The target is the conjugative transfer protein TrbG from Vibrio.

Target sequence: MNSLYERQETEKEAKQISDGLSIDDLNFEYEVEGNTHFTPVRVYNNSKKTILEMPRSVETNKLPSLLVINAGQRELINYRFRNGKFIVDGLPDHIALLLGTEDHQQTVLIKRKEGE

Starting antibody Fv, with the heavy chain (HC) and light chain (LC) each numbered sequentially: VH: EVQLQQSGPELVQPGASVKISCKTSGYALYGLADHWVKQSHGKSLEWIGGIIGFDDVKSYKQSFKDKATLTVDKSSSTAYMELNSLTSEDSAVYYCATLNTEYWGQGTLVTVSA VL: DILLTQSPAILSVSPGERVSFSCRASQSIDESLHWFQQRINGSPRLLIEYASTLLSGIPSRFSGSGSGTDFTLTINSVESEDIADYYCQQDNPNHITFGSGTKLEIK

All structures here are computed, and each swap's effect is inferred from the modelled interface rather than measured.

What does LC D30N do to an aspartate that only grazes target Lys48?

Prediction: The swap is expected to hurt badly, so the starting design remains the baseline. The antibody can no longer be placed reliably on the target. Losing a negative charge near the lysine may matter, though so faint a contact hardly explains so large an effect.

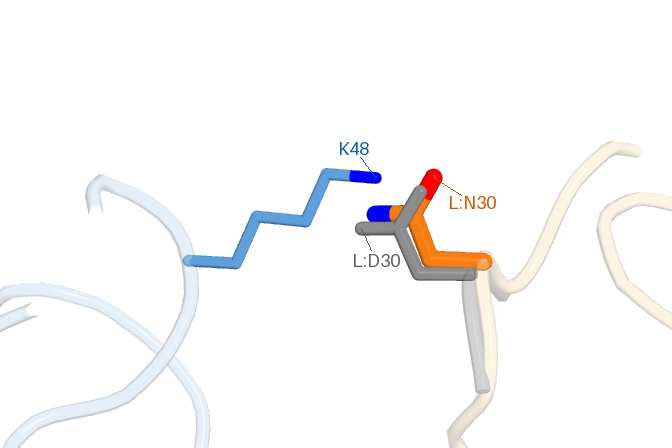
LC D30N overlaid on the earlier pose near target Lys48, with the old side chain gray, the new one orange and target residues blue. These views use one predicted model apiece and draw its polar contacts as dashes; the discussion ignores those that don't recur across predictions.

HC Asn100 rests against target Arg80 and hydrogen-bonds to it through its own backbone. What follows from HC N100G?

Prediction: Predicted affinity increases, and this design becomes the baseline. The glycine keeps the bond to Arg80 and adds a backbone-to-backbone bond with target Tyr79, while HC Ala28 and HC Tyr30 reach target Lys62. Removing the side chain probably lets the loop's main chain settle closer to the target.

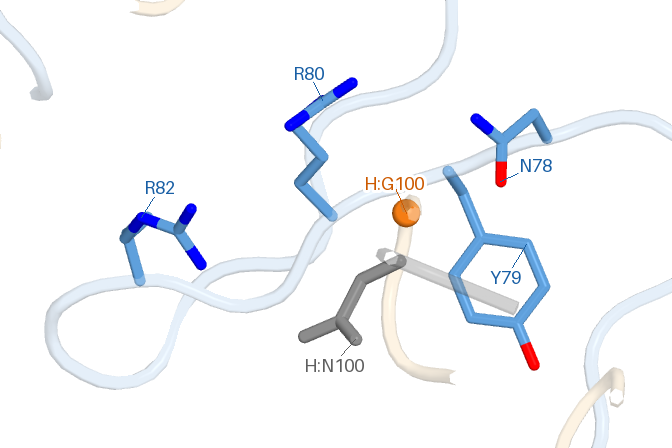
HC N100G beside target Asn78, Tyr79, Arg80 and Arg82.

LC Leu55 makes only glancing contact with target Arg82. How does LC L55I fare?

Prediction: Expected affinity is about the same, and the swap is not kept. Isoleucine skims Arg82 just as leucine does. A few heavy-chain contacts shift, but this peripheral position seems indifferent to the choice between two similar hydrophobic side chains.

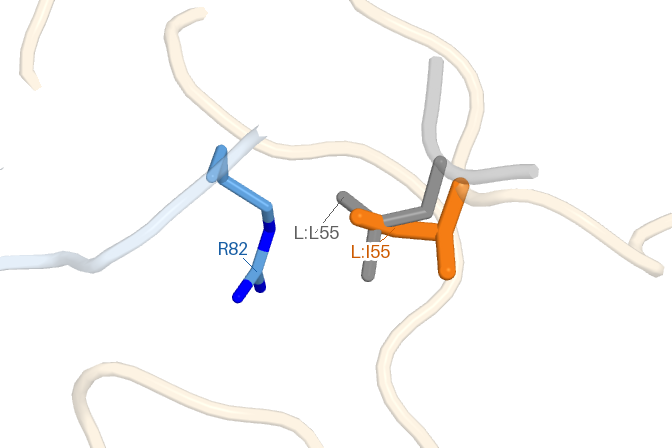
LC L55I next to target Arg82.

What about HC L32Y/LC D91K? HC Leu32 lightly brushes target Leu63, Pro64, Ser65 and Tyr79. LC Asp91 hydrogen-bonds to target Asn78, forms a salt bridge with Arg80 and sits near the similarly charged Asp89.

Prediction: The pair is expected to reduce affinity sharply and is dropped. No dependable binding arrangement emerges. Lysine could be repelled by Arg80, or tyrosine could crowd its neighbours, but the two effects cannot be separated.

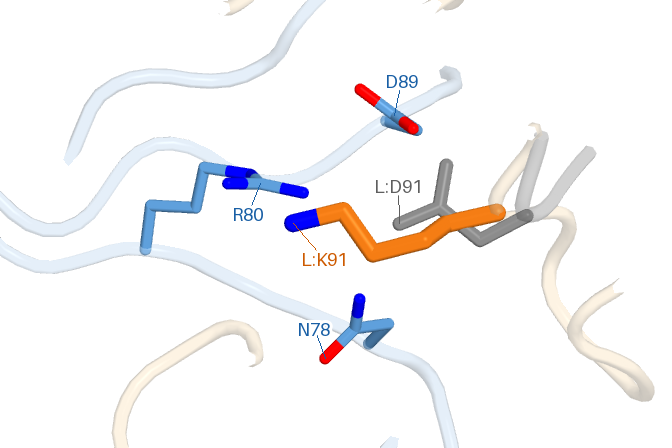
LC D91K overlaid on the earlier pose, with target Asn78, Arg80 and Asp89.

HC Val57 lies against target Arg74, Glu75 and Leu76. What is the effect of HC V57N?

Prediction: Predicted affinity decreases, so valine stays. Of those three partners, asparagine holds only Leu76, and the contacts of HC Ala28 and HC Tyr30 with target Lys62 disappear. A polar amide probably fits this surface less well than a branched hydrocarbon, which can lie along the nonpolar parts even of charged residues.

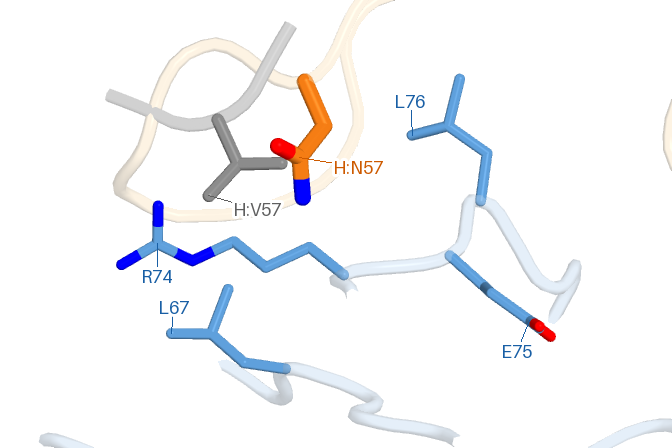
HC V57N with target Leu67, Arg74, Glu75 and Leu76.

HC Asp55 forms a salt bridge with target Arg74 while touching Leu67 and Leu98. What happens with HC D55Y?

Prediction: This swap is expected to enhance affinity and joins HC N100G in the baseline. Tyrosine gives up the salt bridge, lies against target Ser65 and Leu98, and hydrogen-bonds to the backbone of target Gly100. A ring with a polar tip likely suits this leucine-rich patch better than a charge. Elsewhere, LC Asp30 gains a salt bridge with target Lys48.

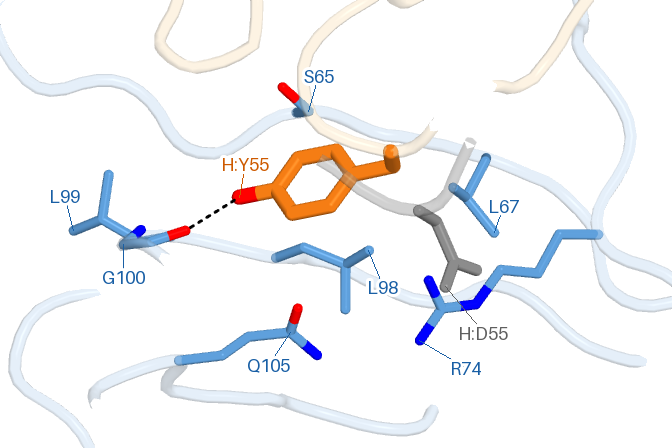
HC D55Y among target Ser65, Leu67, Arg74, Leu98 and Gly100.

The backbone of HC Gly100 now hydrogen-bonds to target Asn78 and Arg80. Does HC G100S change anything?

Prediction: Predicted affinity decreases steeply, and glycine is retained. Serine presses against Arg80 and keeps that backbone bond, but both it and LC Asp91 lose their bonds to Asn78. With asparagine and serine each trailing glycine, the loop appears to need either the space or the flexibility that glycine provides.

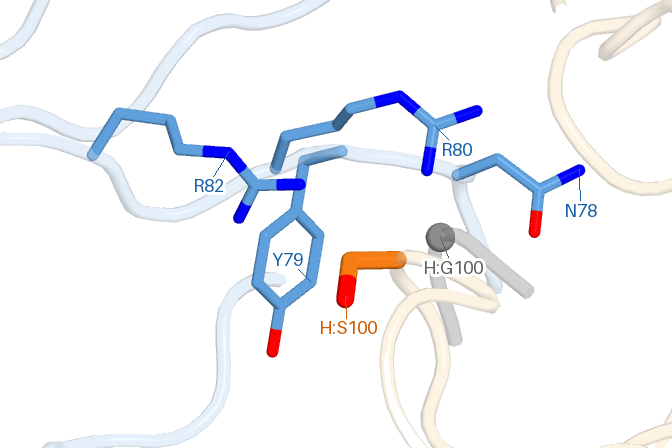
HC G100S beside target Asn78, Tyr79, Arg80 and Arg82.

HC Tyr55 contacts target Ser65 and Leu98 and bonds to the backbone of target Gly100. How does a design with HC Y55S compare?

Prediction: The swap is expected to hurt greatly, leaving the baseline as it is. Serine loses those interactions and only just reaches target Leu67. A hydroxyl alone seems insufficient without the ring to cover the patch and carry it within bonding distance.

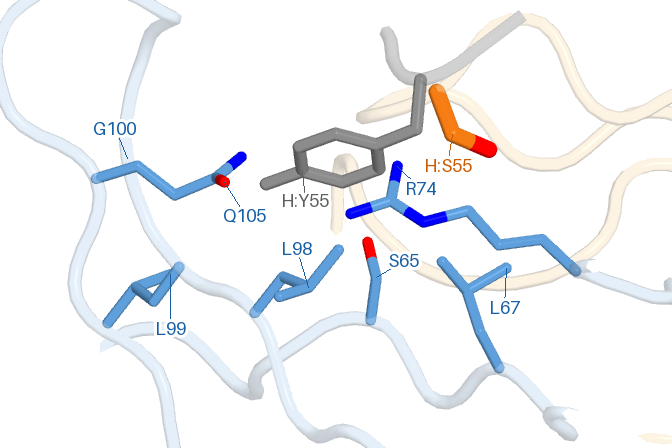
HC Y55S among target Ser65, Leu67, Arg74, Leu98 and Gly100.

HC Leu32 has no consistent partner in this baseline, while LC Asp30 forms a salt bridge with target Lys48. What comes of HC L32N/LC D30N?

Prediction: Together they are expected to reduce affinity, and neither is adopted. HC Asn32 brushes target Tyr79, and LC Asn30 still touches Lys48 but without the charge pairing. That fits the earlier result for LC D30N alone, although the heavy-chain swap may also contribute.

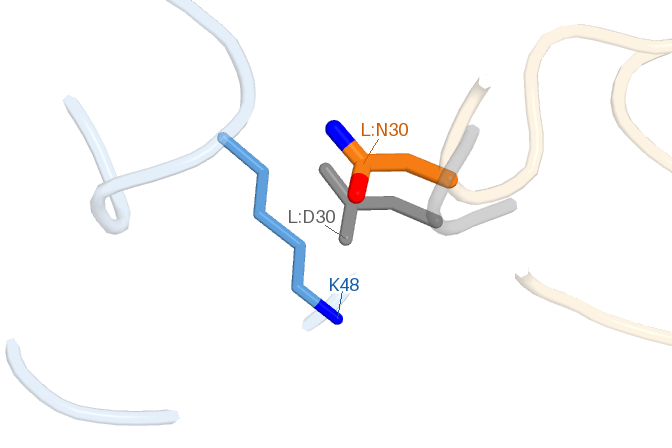
LC D30N next to target Lys48.

HC Leu29 nestles against target Leu63 and Tyr79, and LC Glu31 is just within reach of target Lys49. What does HC L29F/LC E31Y do?

Prediction: Predicted affinity decreases, so the baseline stands. The phenylalanine finds no lasting contact, and the tyrosine merely skims target Lys48 and Lys49. The cost could come from losing leucine's fit, from removing an acid near two lysines, or from both.

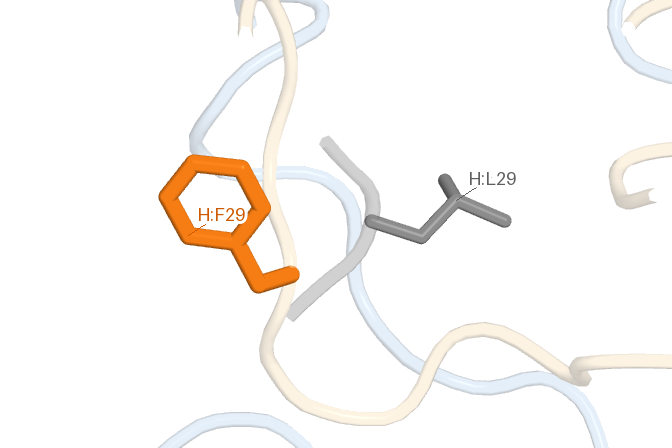
HC L29F, with the old binder overlaid on the new pose and no target residue close enough to draw.

What if HC V57S puts serine in place of the valine resting on target Arg74, Glu75 and Leu76?

Prediction: A large loss of affinity is expected, and valine remains. The modelled complex is too uncertain to show new contacts. As with asparagine here, the likely problem is exchanging a hydrophobic surface for a polar one.

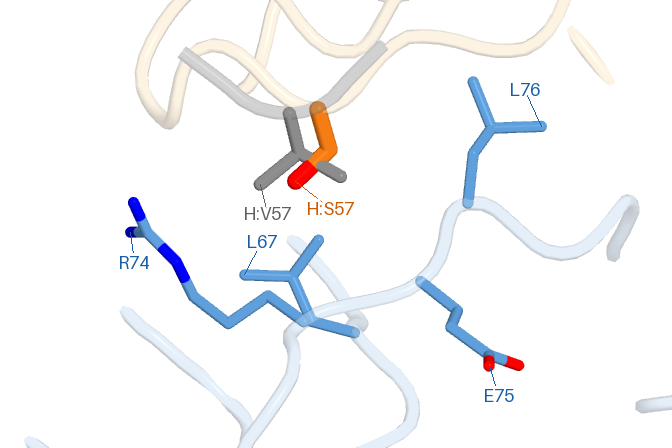
HC V57S with target Leu67, Arg74, Glu75 and Leu76.

How does HC Y27S/Y30Q turn out? HC Tyr27 currently has no stable contact, while HC Tyr30 leans on target Leu99 and Gly100 and bonds through its backbone to target Ser65.

Prediction: Predicted affinity is essentially unchanged, and the baseline keeps both tyrosines. HC Ser27 also lacks a steady partner, and HC Gln30 meets target Lys62 instead. Neither ring seems essential in this design, though opposing effects could be cancelling.

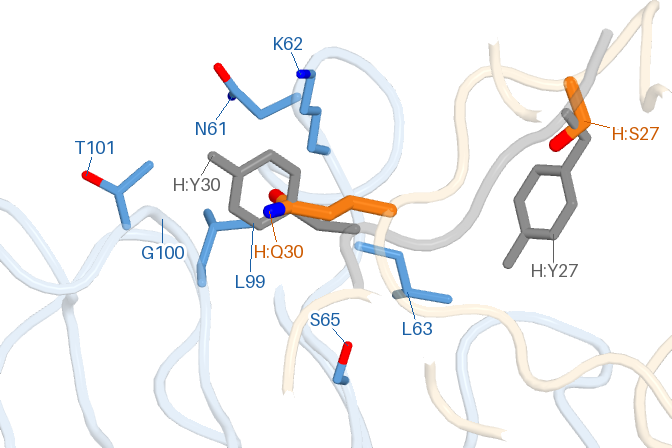
HC Y27S/Y30Q near target Lys62, Ser65, Leu99 and Gly100.

HC Val57 covers target Arg74, Glu75 and Leu76, whereas LC Ile96 hardly meets target Asn78. What results from HC V57S/LC I96V?

Prediction: The combination is expected to hurt severely and is set aside. It yields no trustworthy placement on the target. HC V57S does the same alone and could account for the loss, so little can be learned about LC I96V.

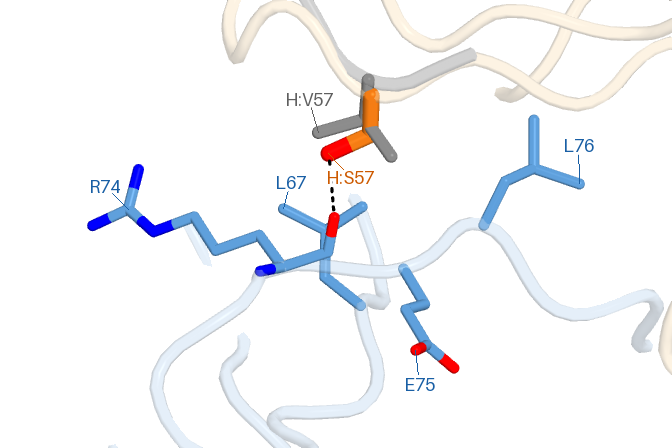
HC V57S beside target Leu67, Arg74, Glu75 and Leu76.

HC Glu102 forms a salt bridge with target Arg82. LC Asp91 forms one with target Arg80 and bonds to Asn78, close to the target's Asp89. What is the effect of HC E102D/LC D91S?

Prediction: The pair is expected to help, and both swaps enter the baseline. Both salt bridges go, with HC Asp102 only grazing Arg82. LC Ser91 stays against Asn78 and hydrogen-bonds to Asp89, while the backbones of LC Asn92 and LC His95 gain bonds to Asn78. Replacing repulsion between two acids with a hydrogen bond is a plausible reason, but neither swap is tested alone.

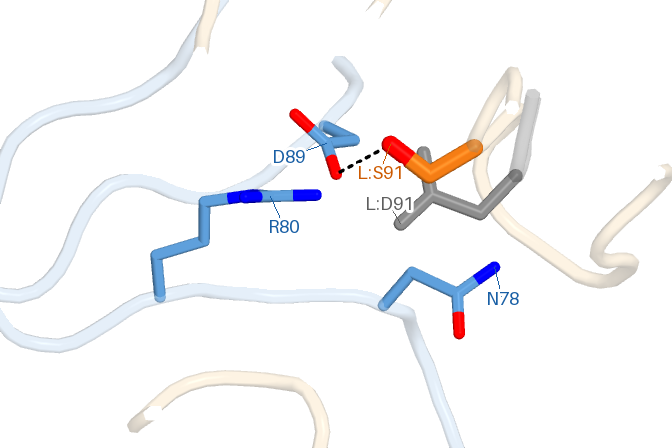
LC D91S with target Asn78, Arg80 and Asp89.

LC Asn92 hydrogen-bonds to target Asn78 through its backbone. What does LC N92L bring?

Prediction: Expected affinity holds roughly level, and the swap is not carried forward. Leucine makes the same bond, which uses the main chain and so probably depends little on the side chain.

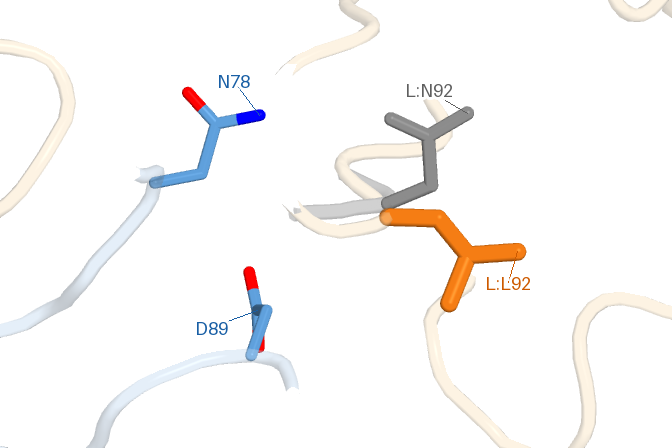
LC N92L near target Asn78 and Asp89.

HC Asp102 has only marginal contact with target Arg82. How does HC D102S fare?

Prediction: It is expected to reduce affinity, so aspartate stays. Serine hydrogen-bonds to Arg82 and its loop gains bonds to target Tyr79 and Arg80, although LC Glu49 loses its close fit against Arg82. These contacts do not readily explain the decline. A negative charge near the arginines may be useful even without a direct salt bridge.

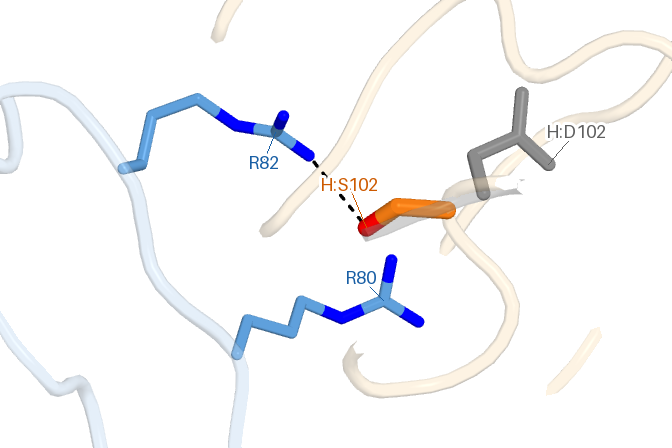
HC D102S beside target Arg80 and Arg82.

The framework residue LC Glu49 lies against target Arg80 and Arg82, forming salt bridges with both. What happens with LC E49R?

Prediction: Predicted affinity decreases drastically, and glutamate is kept. No convincing bound structure is found. Reversing the charge would remove both bridges and set an arginine against two others, making repulsion the likely cause.

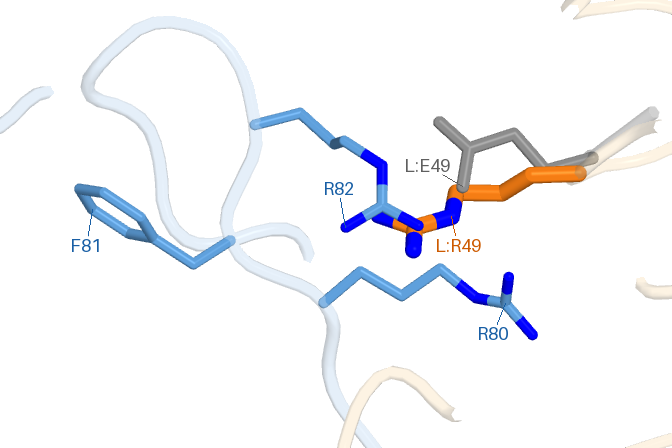
LC E49R overlaid on the earlier pose, with target Arg80, Phe81 and Arg82.

Which design comes out best overall?

It carries HC D55Y/N100G/E102D and LC D91S. Its predicted affinity is far above that of the starting design, and its interface is modelled with confidence.

Final sequence: VH: EVQLQQSGPELVQPGASVKISCKTSGYALYGLADHWVKQSHGKSLEWIGGIIGFYDVKSYKQSFKDKATLTVDKSSSTAYMELNSLTSEDSAVYYCATLGTDYWGQGTLVTVSA VL: DILLTQSPAILSVSPGERVSFSCRASQSIDESLHWFQQRINGSPRLLIEYASTLLSGIPSRFSGSGSGTDFTLTINSVESEDIADYYCQQSNPNHITFGSGTKLEIK

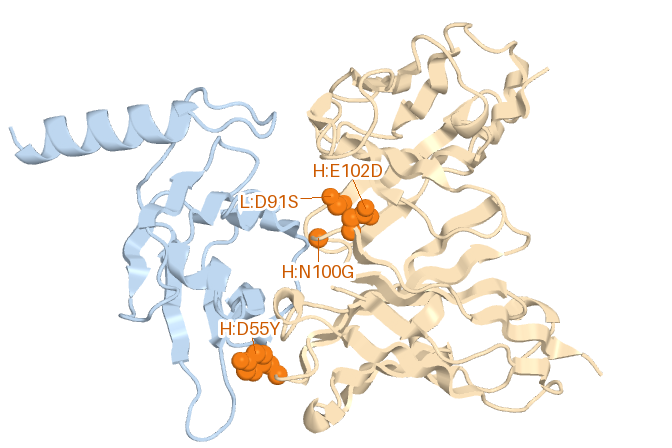
The whole final complex, with the target pale blue, the binder pale orange and side chains that differ from the start as orange spheres.

What does this target want from a binder?

The predictions favor acids facing the target's basic residues: LC Glu49 at Arg80 and Arg82, LC Asp30 at Lys48, and aspartate over serine at HC position 102. Beside target Asp89, they appear to prefer a small, neutral hydrogen-bonding residue such as LC Ser91, though that evidence comes from a paired swap.

On the target's leucine-rich surface, they favor aromatic HC Tyr55 against Ser65 and Leu98, and hydrophobic HC Val57 against Leu67 and the stretch from Arg74 to Leu76. Along target Asn78 to Arg82, they favor backbone hydrogen bonding, with glycine at HC position 100. LC positions 55 and 92 tolerate the swaps tried.

The changes they disfavor are small polar residues at HC positions 55 and 57, a side chain at HC position 100, loss of the charge at LC position 30, and a positive charge facing the target's Arg80 and Arg82.